# An antibody Fv against a Bacillota hydrolase

The surface this antibody covers is made of helices and loops from both ends of its target, a hydrolase from Bacillota. Binding here is never measured in an assay: the structures and the outcomes are all computed predictions.

The target sequence: MNLYISDLHFGHKAVIDFEHRPFSGIDEMDAVLIQLWNSRVTKNDQVYILGDFAFHNKKPYSWYLKQLRGQKHLVIGNHDKKLLKDAEAMSYFVSVDNYLEVTDCQSRIILSHYPIAEWNNFHHGSYLIYGHIHNRTDEAYQYMKQFDRALNAGACINNYTPSSLNELVRNNQIFKKNN

The starting antibody: VH: DVQLQESGPSLVKPSQTLSLTCSVTGDPDTRFAWSWIRKFPGNRLEYMGYVNIRGSTNYNPSLKSRISITRDTSKNQYYLDLNSVTTEDTATYYCANNNFDYWGQGTLVTVSA VL: DIVLTQSPATLSVTPGNSVSLSCRASQSVSLMLHWYQQKSHESPRLLIKYASSRMSGIPSRFSGSGSGTDFTLSINSVETEDFGMYFCQQQRVGLITFGGGTKLEIK

This is the structural model for those sequences.
């Protein structure tokens, strides 16, 4: 099945503060993120990482990627530049793109690291799945909040777990109601 | 080892602003976001909100119109302001870190004429 | 939207016996469920993170289990120091809520 997650930020100490992540430090965060991924993802699942996989990580990218189950796809984020230059790490991805369109149970899905104001087949019921803004509630969020089919895949608002389309819809509805 | 201590008035009159300070000592890393939680007389806990090192905040929607959480990084202090209090705001107020493994001792604030 | 219902509200037990405390979420919280103990005149103390991960310094007689909507805190061979309030807490989509608590008291 298709699963989506963005902005995992493996190895990034400061994100724990920025997003109020419930971890005591990098080692706990990375271990729990891997545990939650592997408790949800099977080897035949297609997982779309919507950018910002790791940042300021001291461990190699391959150290994380070899522990993560499933067929991995990368949609490039603003913190992925070093990852893109690591040939061993890049071998773990089935696809790598700045932008991607996929089909998920008869739905057309537009995948972008960034929120975008209008997307392909917008008027024909397509979904946008995006990242980058994490759990912020500033102007960018307030604009995207208006669209039921624009789904934030940020780890911090999706239980730090790769999520199906339907799970993203539910999680975004809960987040919108309280923010 | 990290230690947190709440300070401020123990009595506040209705319609006034409740203002509390959380002082943090022994913290080797001042980057963690800090939260305020309160416990009502009936043992109900309510999460109030947090502020991170960049000053970004997130508040409980039920409090959003009345609450302000701020920080002074140079003093390792975090502040709670709750406006327009009523007797229903009588509670023990705690500060805590992002994963709630460090809590202050709590300070009882009574809102009464 | 996510309500945590703890049961029973009060649990009377003789020291030495084992107990189980229930926390049920109105919607799935995956593994993002944490347990706290609060004794009289003390601050809450984190016991268990992520449903089952015991915090450092917490006695092995405490254990947690469950995922999704149904969670259990178990205390094997209750000691007199264990009496007090127990709360569960969830953090789905960044929304933090606590359960109503279970009072553990001497029988």
């Amino acid at each position: 099945m298709n699963l989506y997650i963005s902005d995992l930020h493996f190895g990034h100490k400061a994100v724990i503060d920025f997003e109020h992540r419930p971890f005591s430090g990098i080692d706990e965060m990375d271990a729990v993120l891997i545990q939650l991924w592997n408790s949800r993802v099977t080897k035949n699942d297609q997982v779309y990482i919507l950018g910002d996989f790791a940042f300021h990580n001291k461990k190699p990218y391959s150290w994380y990627l070899k522990q993560l189950r499933g067929q991995k796809h990368l949609v490039i984020g603003n913190h992925d530049k070093k990852l893109l230059k690591d040939a061993e790490a890049m071998s773990y991805f089935v696809s790598v793109d700045n932008y991607l369109e996929v089909t998920d149970c008869q739905s057309r899905i537009i995948l972008s690291h960034y929120p975008i104001a209008e997307w392909n087949n917008f008027h024909h019921g397509s979904y946008l799945i995006y990242g980058h803004i994490h759990n912020r509630t500033d102007e960018a969020y307030q604009y995207m909040k208006q669209f039921d089919r624009a789904l934030n895949a940020g780890a911090c608002i999706n239980n730090y777990t790769p999520s199906s389309l339907n799970e993203l819809v539910r999680n975004n509805q809960i987040f919108k109601k309280n923010n | 080892d990290v230690q947190l201590q709440e300070s401020g008035p123990s009595l506040v009159k209705p319609s006034q602003t409740l203002s509390l300070t959380c002082s943090v000592t022994g913290d080797p890393d001042t980057r963690f976001a800090w939260s305020w939680i309160r416990k009502f007389p009936g043992n109900r806990l309510e999460y109030m909100g947090y502020v991170n090192i960049r000053g970004s905040t997130n508040y409980n929607p039920s409090l959003k119109s009345r609450i302000s959480i701020t920080r002074d990084t140079s003093k390792n202090q975090y502040y709670l302001d709750l406006n327009s209090v009523t007797t229903e705001d009588t509670a023990t107020y705690y500060c805590a870190n992002n994963n709630f493994d460090y809590w202050g001792q709590g300070t009882l604030v009574t809102v009464s004429a | 939207d996510i309500v945590l219902t703890q049961s029973p509200a009060t649990l009377s037990v003789t020291p030495g016996n084992s107990v189980s405390l229930s926390c049920r979420a109105s919607q799935s919280v995956s593994l993002m469920l944490h347990w706290y103990q609060q004794k009289s005149h003390e601050s809450p103390r984190l016991l268990i993170k992520y449903a089952s991960s015991r915090m450092s310094g917490i006695p092995s007689r405490f254990s947690g289990s469950g995922s999704g909507t149904d969670f259990t805190l178990s205390i094997n061979s209750v000691e007199t120091e264990d009496f007090g309030m127990y709360f569960c807490q969830q953090q789905r989509v960044g929304l933090i809520t606590f359960g109503g608590g279970t009072k553990l008291e001497i029988k």

Antibody residues carry VH or VL and are numbered sequentially along each chain, not by an antibody scheme. Residues without a prefix belong to the target. At the start, VH lies over K13 to S24, while VL reaches P22, the helix bearing E28, V32 and L36, and the C-terminal region from I157 onward. Each round edits the reference, the best design so far, and is compared with it.

## The H20 to S24 loop and its surroundings

Does VH A33S + VL Q91E compromise predicted binding relative to the starting design?

No, it's an improvement. VH A33 in CDR-H1 rests against H20 and hydrogen bonds to D17 through its backbone. Serine keeps all this, leans on D17 and adds a hydrogen bond to H20. In CDR-L3, glutamate at VL 91 sits against P22 just as glutamine did, while neighbouring VL R92 loses touch with N159. The new bond is a plausible source of the gain, but the edits come together and neither can take the credit. Both enter the reference.

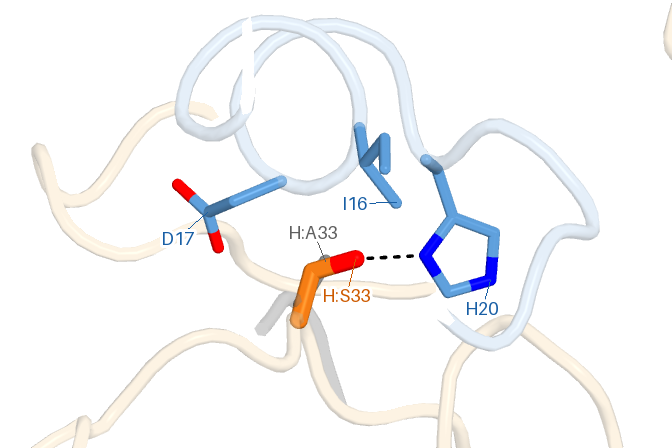
VH A33S beside I16, D17 and H20, with the old side chain gray, the new one orange and target residues blue. Dashes in these pictures mark polar contacts in a single prediction; a bond that most other predictions lack is treated as absent in the text.

Is the VH N98H + VH N99L variant predicted to bind the target more strongly?

No, it appears to bind far more weakly. In the reference, these CDR-H3 asparagines hold the target loop: VH N98 lies against H20 and hydrogen bonds to the backbone of R21 and F23, and VH N99 touches P22 and F23. The variant cannot be placed reliably, so its contacts are unknown. A ring may be unable to reproduce the amide's backbone bonds, though the leucine could also be at fault.

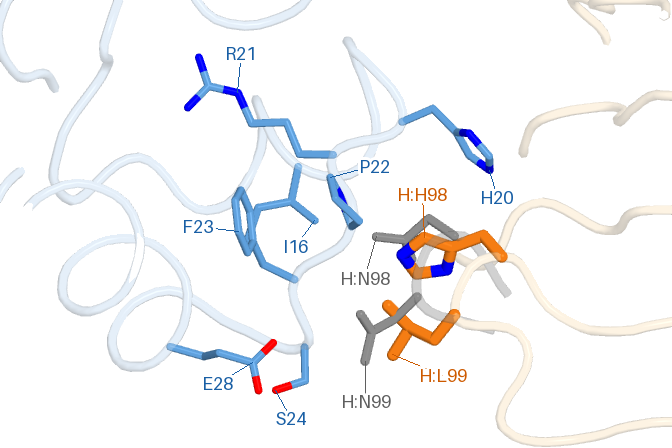
VH N98H + VH N99L with target residues I16, H20 to S24 and E28.

Would VH N99Q + VL L31V be a step backward for this binder?

Yes, predicted binding worsens sharply, and the model finds no dependable complex. Glutamine lengthens the side chain facing P22 and F23, while valine shortens the CDR-L1 residue that meets L36. Crowding at the first site or a lost hydrophobic contact at the second could be responsible.

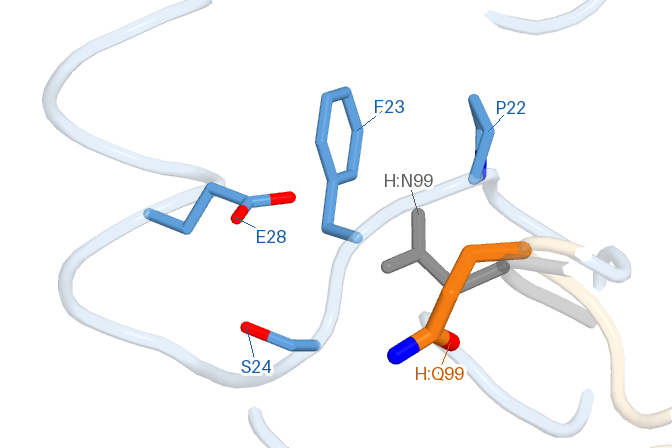
VH N99Q next to P22, F23, S24 and E28.

Good or bad for predicted binding: VH S33K + VL V93F?

Very bad. Lysine removes the hydroxyl that bonds to H20 and puts a long, charged chain where alanine and serine both fit. Phenylalanine enlarges VL V93, which nestles among I157, N171 and I174 with its backbone bonded to N159. Either might overfill its site, but with no trustworthy placement of the variant, that remains a guess.

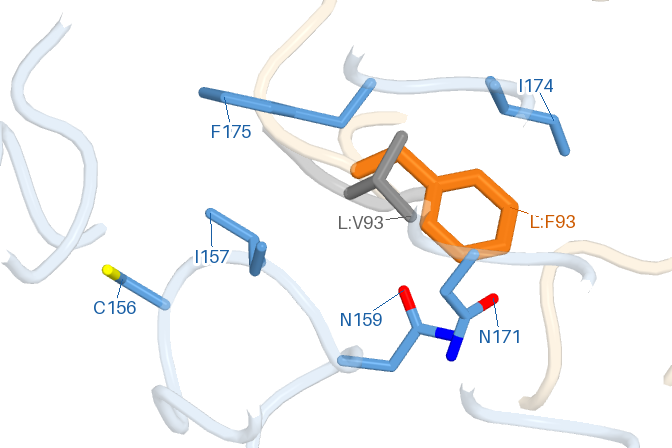
VL V93F laid onto the earlier design's pose, among I157, N159, N171, I174 and F175.

## The light-chain loops and CDR-H2

VL R92H: keep or toss, binding-wise?

Keep; predicted binding improves. The CDR-L3 arginine hydrogen bonds to N171 and touches I174, but it also brings a positive charge close to R170. Histidine, shorter and mostly neutral, instead lies against N159 and hydrogen bonds to it, and VL V93 gains contact with F175. Relief of charge repulsion and a better fit at N159 probably both help. The edit joins the reference.

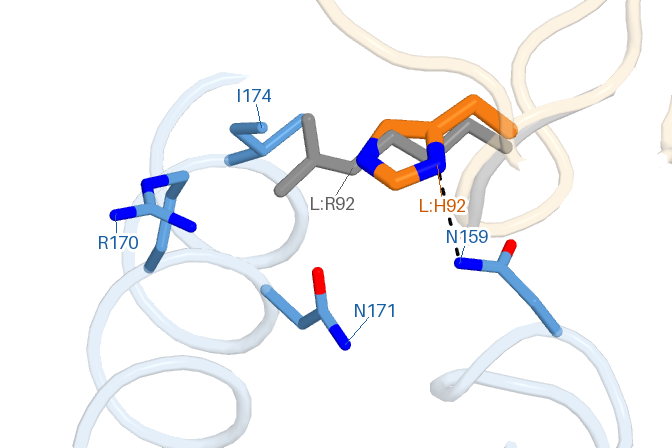
VL R92H with N159, R170, N171 and I174.

Does VH I53S + VH N99A compromise binding relative to the reference?

No, the model counts it an improvement. VH I53 in CDR-H2 lies against D17 and F18. Serine gives up that packing but keeps the backbone bond to D17 and adds one from its hydroxyl, a natural partner for a carboxylate. At VH 99, alanine touches F23 and S24 where asparagine touched P22 and F23, so a methyl group seems enough there. Their separate shares are unknown, and both edits are carried forward.

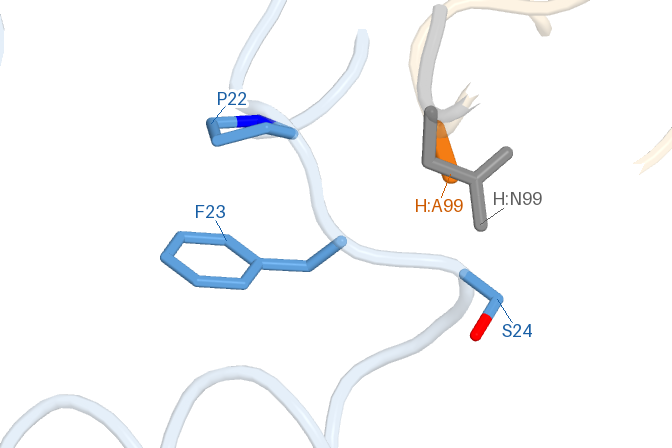
VH N99A beside P22, F23 and S24.

Is the VL E91S variant predicted to bind more strongly?

No, it appears to bind more weakly. Glutamate, like the original glutamine, is long enough to rest on P22. Serine loses that contact and only grazes N159, and VL L95 comes away from N178. The position seems to need reach, and shortening it may loosen the rest of CDR-L3.

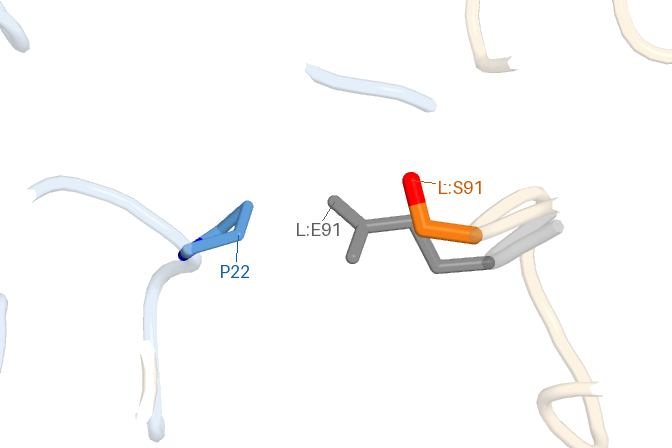
VL E91S and the target's P22.

Would VL Y50H + VL V93I be a step backward?

Yes, modelled binding worsens. Histidine at VL 50 in CDR-L2 keeps the tyrosine's contacts with F23 and V32, touches E28 and bonds to the P22 backbone, and VL K49 also settles against E28. Isoleucine at VL 93 keeps the valine's neighbours but loses the backbone bond to N159. The extra bulk may nudge CDR-L3 out of position, though the smaller ring at VL 50 cannot be cleared of blame. Added contacts do not guarantee a better prediction.

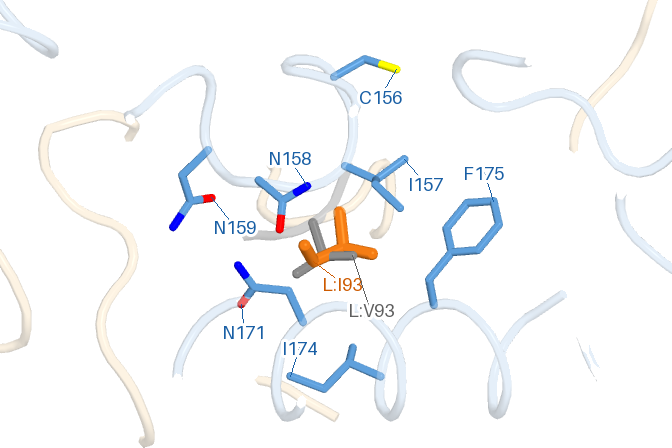
VL V93I among C156 to N159, N171, I174 and F175.

## The K13 to F18 edge

Good or bad for binding: VH R54F?

Bad, and by a wide margin in the prediction. An aromatic ring might seem a good match for F18, and the phenylalanine does lie against it, but so does the CDR-H2 arginine it replaces. The contacts do not explain the drop. Perhaps arginine's charge or flexibility matters beside the acidic D17.

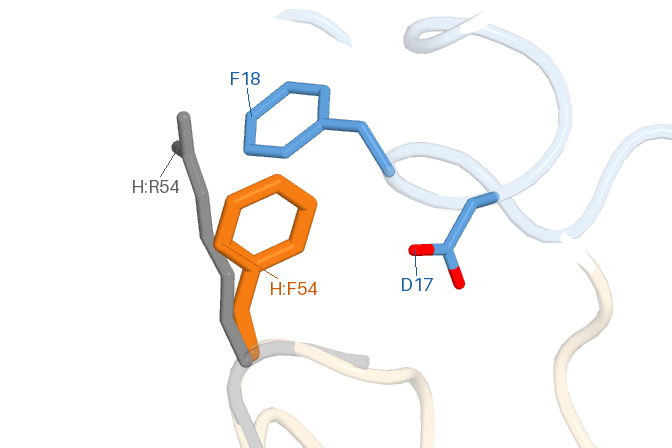
VH R54F next to D17 and F18.

VH F32L: keep or toss, binding-wise?

Either. Predicted binding is about the same. In the reference, this CDR-H1 phenylalanine merely brushes D17 and S24, and leucine brushes only D17. So marginal a residue probably has little to lose by shrinking. The reference keeps phenylalanine.

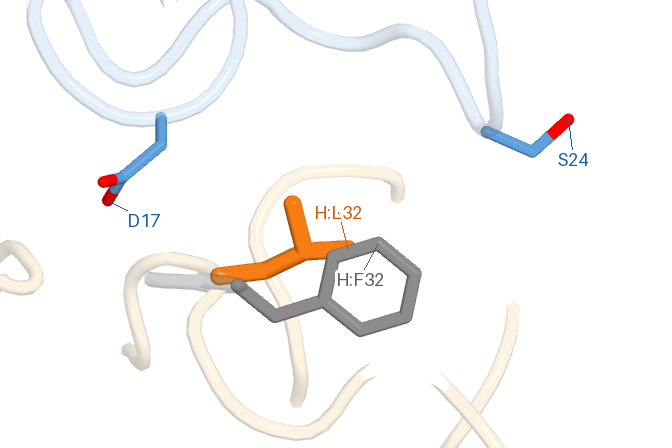
VH F32L with D17 and S24.

Does VH R31L + VH F100L compromise predicted binding?

No, it roughly matches the reference. VH R31 only skims D17, whereas leucine settles against K13. VH 100 in CDR-H3 has no lasting target contact with either side chain. Elsewhere, VH Y47 gains a hydrogen bond to H20 and VH A99 reaches P22. These additions bring no clear net benefit, and neither edit is adopted.

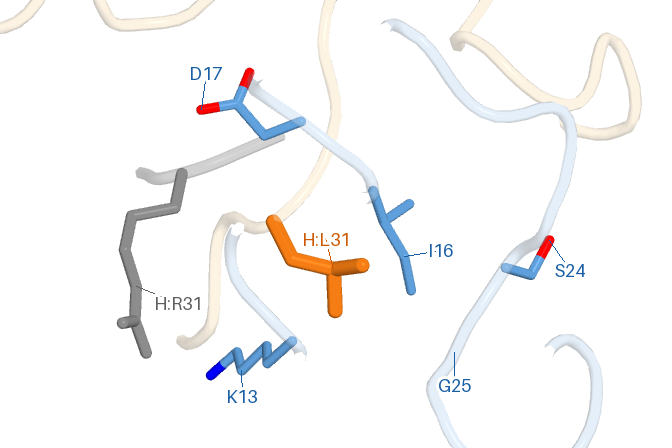
VH R31L near K13, I16, D17, S24 and G25.

## Around H20, F23 and I174

Is the VH Y50I + VL V93F variant predicted to bind more strongly?

No, it appears to bind much more weakly. Isoleucine at VH 50 in CDR-H2 still touches H20, as tyrosine did, but VH S33 and VH S35 both lose their hydrogen bonds to that histidine. New bonds from VH S33 and VH N52 to D17, and from the VH S56 backbone to H20, suggest a shifted fit. Phenylalanine at VL 93 retains N159, N171 and I174 but loses I157 and F175. Every variant with a larger residue at VL 93 has fared worse, which suggests a tight site, although each carried another edit.

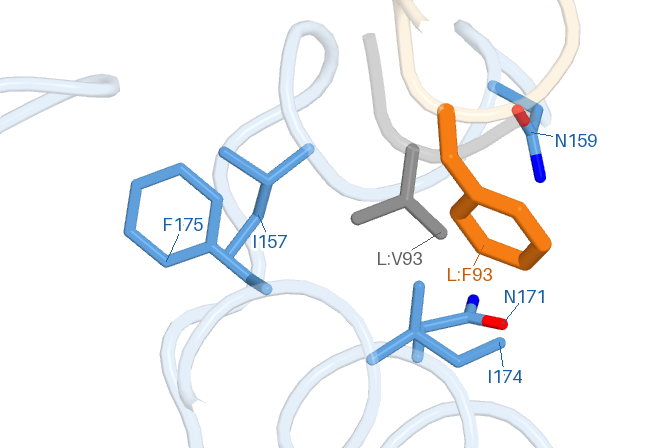
VL V93F with I157, N159, N171, I174 and F175.

Would VH N98D + VL S30A be a step backward?

Yes, predicted binding worsens greatly, and no reliable arrangement of the complex emerges. VL S30 in CDR-L1 makes only glancing contact with N159, so suspicion falls mainly on VH 98. Aspartate has asparagine's shape but is charged and cannot donate hydrogen bonds to backbone carbonyls, which may undo the hold on R21 and F23.

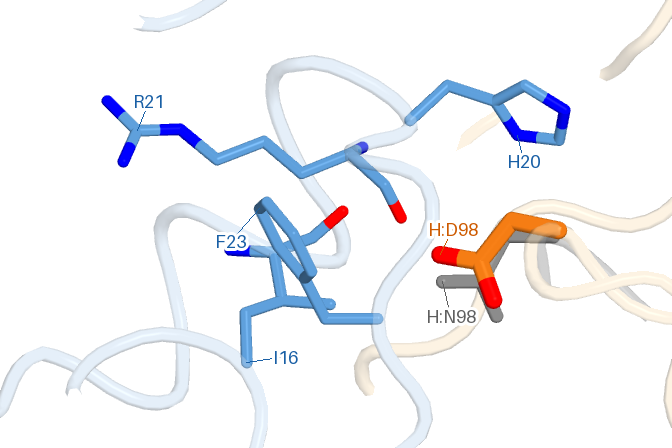
VH N98D laid onto the earlier design's pose, beside I16, H20, R21 and F23.

Good or bad for modelled binding: VH N98Y?

Decidedly bad. Tyrosine still lies against H20, but the bonds to the R21 and F23 backbone are gone. This edit stands alone, so it shows directly that the position matters. Together with the histidine and aspartate variants, it suggests that the loop needs a compact, neutral amide here.

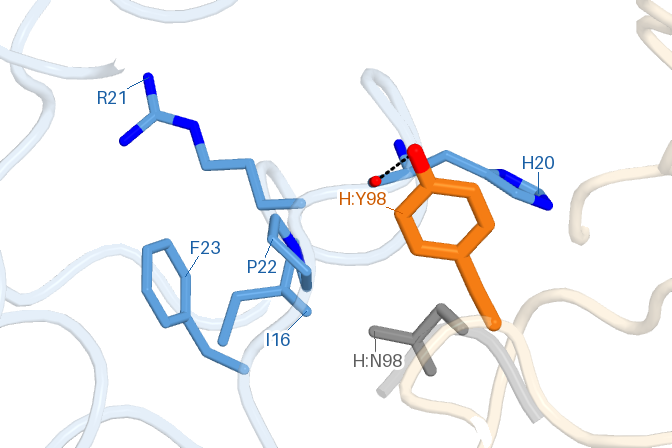
VH N98Y against I16 and H20 to F23.

VH S35H: keep or toss, binding-wise?

Toss; predicted binding falls steeply. The CDR-H1 serine hydrogen bonds to H20, while histidine makes no stable target contact. VH S33 also stops resting against H20, and the bonds from VH N52 to the F18 backbone and from VH N58 to N179 disappear. VL D1 and VL S30 pick up N178 and T161 respectively, without making up the loss. The ring probably crowds the space around H20 and shifts the whole antibody.

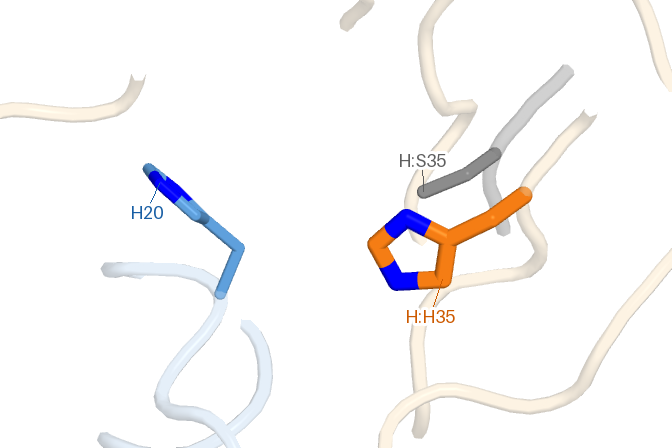
VH S35H and the target's H20.

Does VH A99W compromise predicted binding relative to the reference?

Yes, severely. Tryptophan keeps alanine's contacts with F23 and S24 and adds P22, so the contacts alone do not account for the result. Leucine and glutamine here also appear in much poorer variants, albeit with other edits, while asparagine and alanine are accommodated. Limited room beside the loop is the likeliest reading.

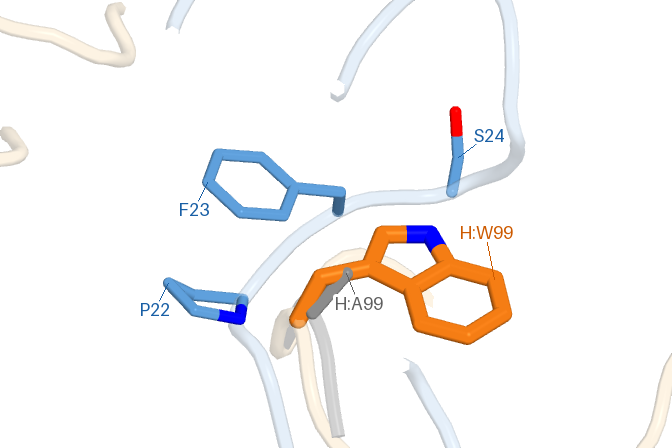
VH A99W beside P22, F23 and S24.

## The interface as a whole

The best design overall combines VH A33S + VH I53S + VH N99A + VL Q91E + VL R92H. It is predicted to bind far better than the starting antibody, and its interface is modelled with confidence.

Its sequence: VH: DVQLQESGPSLVKPSQTLSLTCSVTGDPDTRFSWSWIRKFPGNRLEYMGYVNSRGSTNYNPSLKSRISITRDTSKNQYYLDLNSVTTEDTATYYCANNAFDYWGQGTLVTVSA VL: DIVLTQSPATLSVTPGNSVSLSCRASQSVSLMLHWYQQKSHESPRLLIKYASSRMSGIPSRFSGSGSGTDFTLSINSVETEDFGMYFCQQEHVGLITFGGGTKLEIK

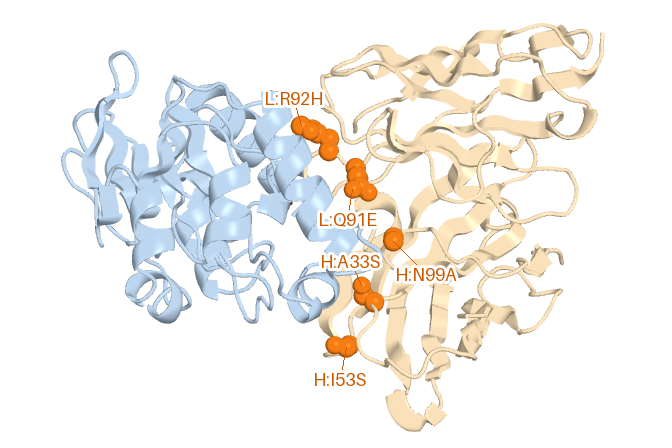
The final complex, with the target pale blue, the binder pale orange and the side chains that differ from the start as orange spheres.

The predictions favor small polar side chains around H20 and D17: serines at VH 33, VH 35 and VH 53, and asparagine at VH 98 to bond with the R21 and F23 backbone. VH 99 is best kept small, VH 54 prefers arginine to phenylalanine, and the tyrosines at VH 50 and VL 50 are worth retaining against H20 and F23 respectively.

In CDR-L3, the predictions favor a side chain at VL 91 long enough to reach P22, histidine at VL 92 to bond with N159 and N171, and a compact valine at VL 93 among I157, I174 and F175. VH 31, VH 32 and VH 100 appear tolerant, at least of leucine. They argue against a positive charge beside R170, bulky residues along the H20 to S24 loop, and trading well-placed hydrogen bonds for extra surface contact.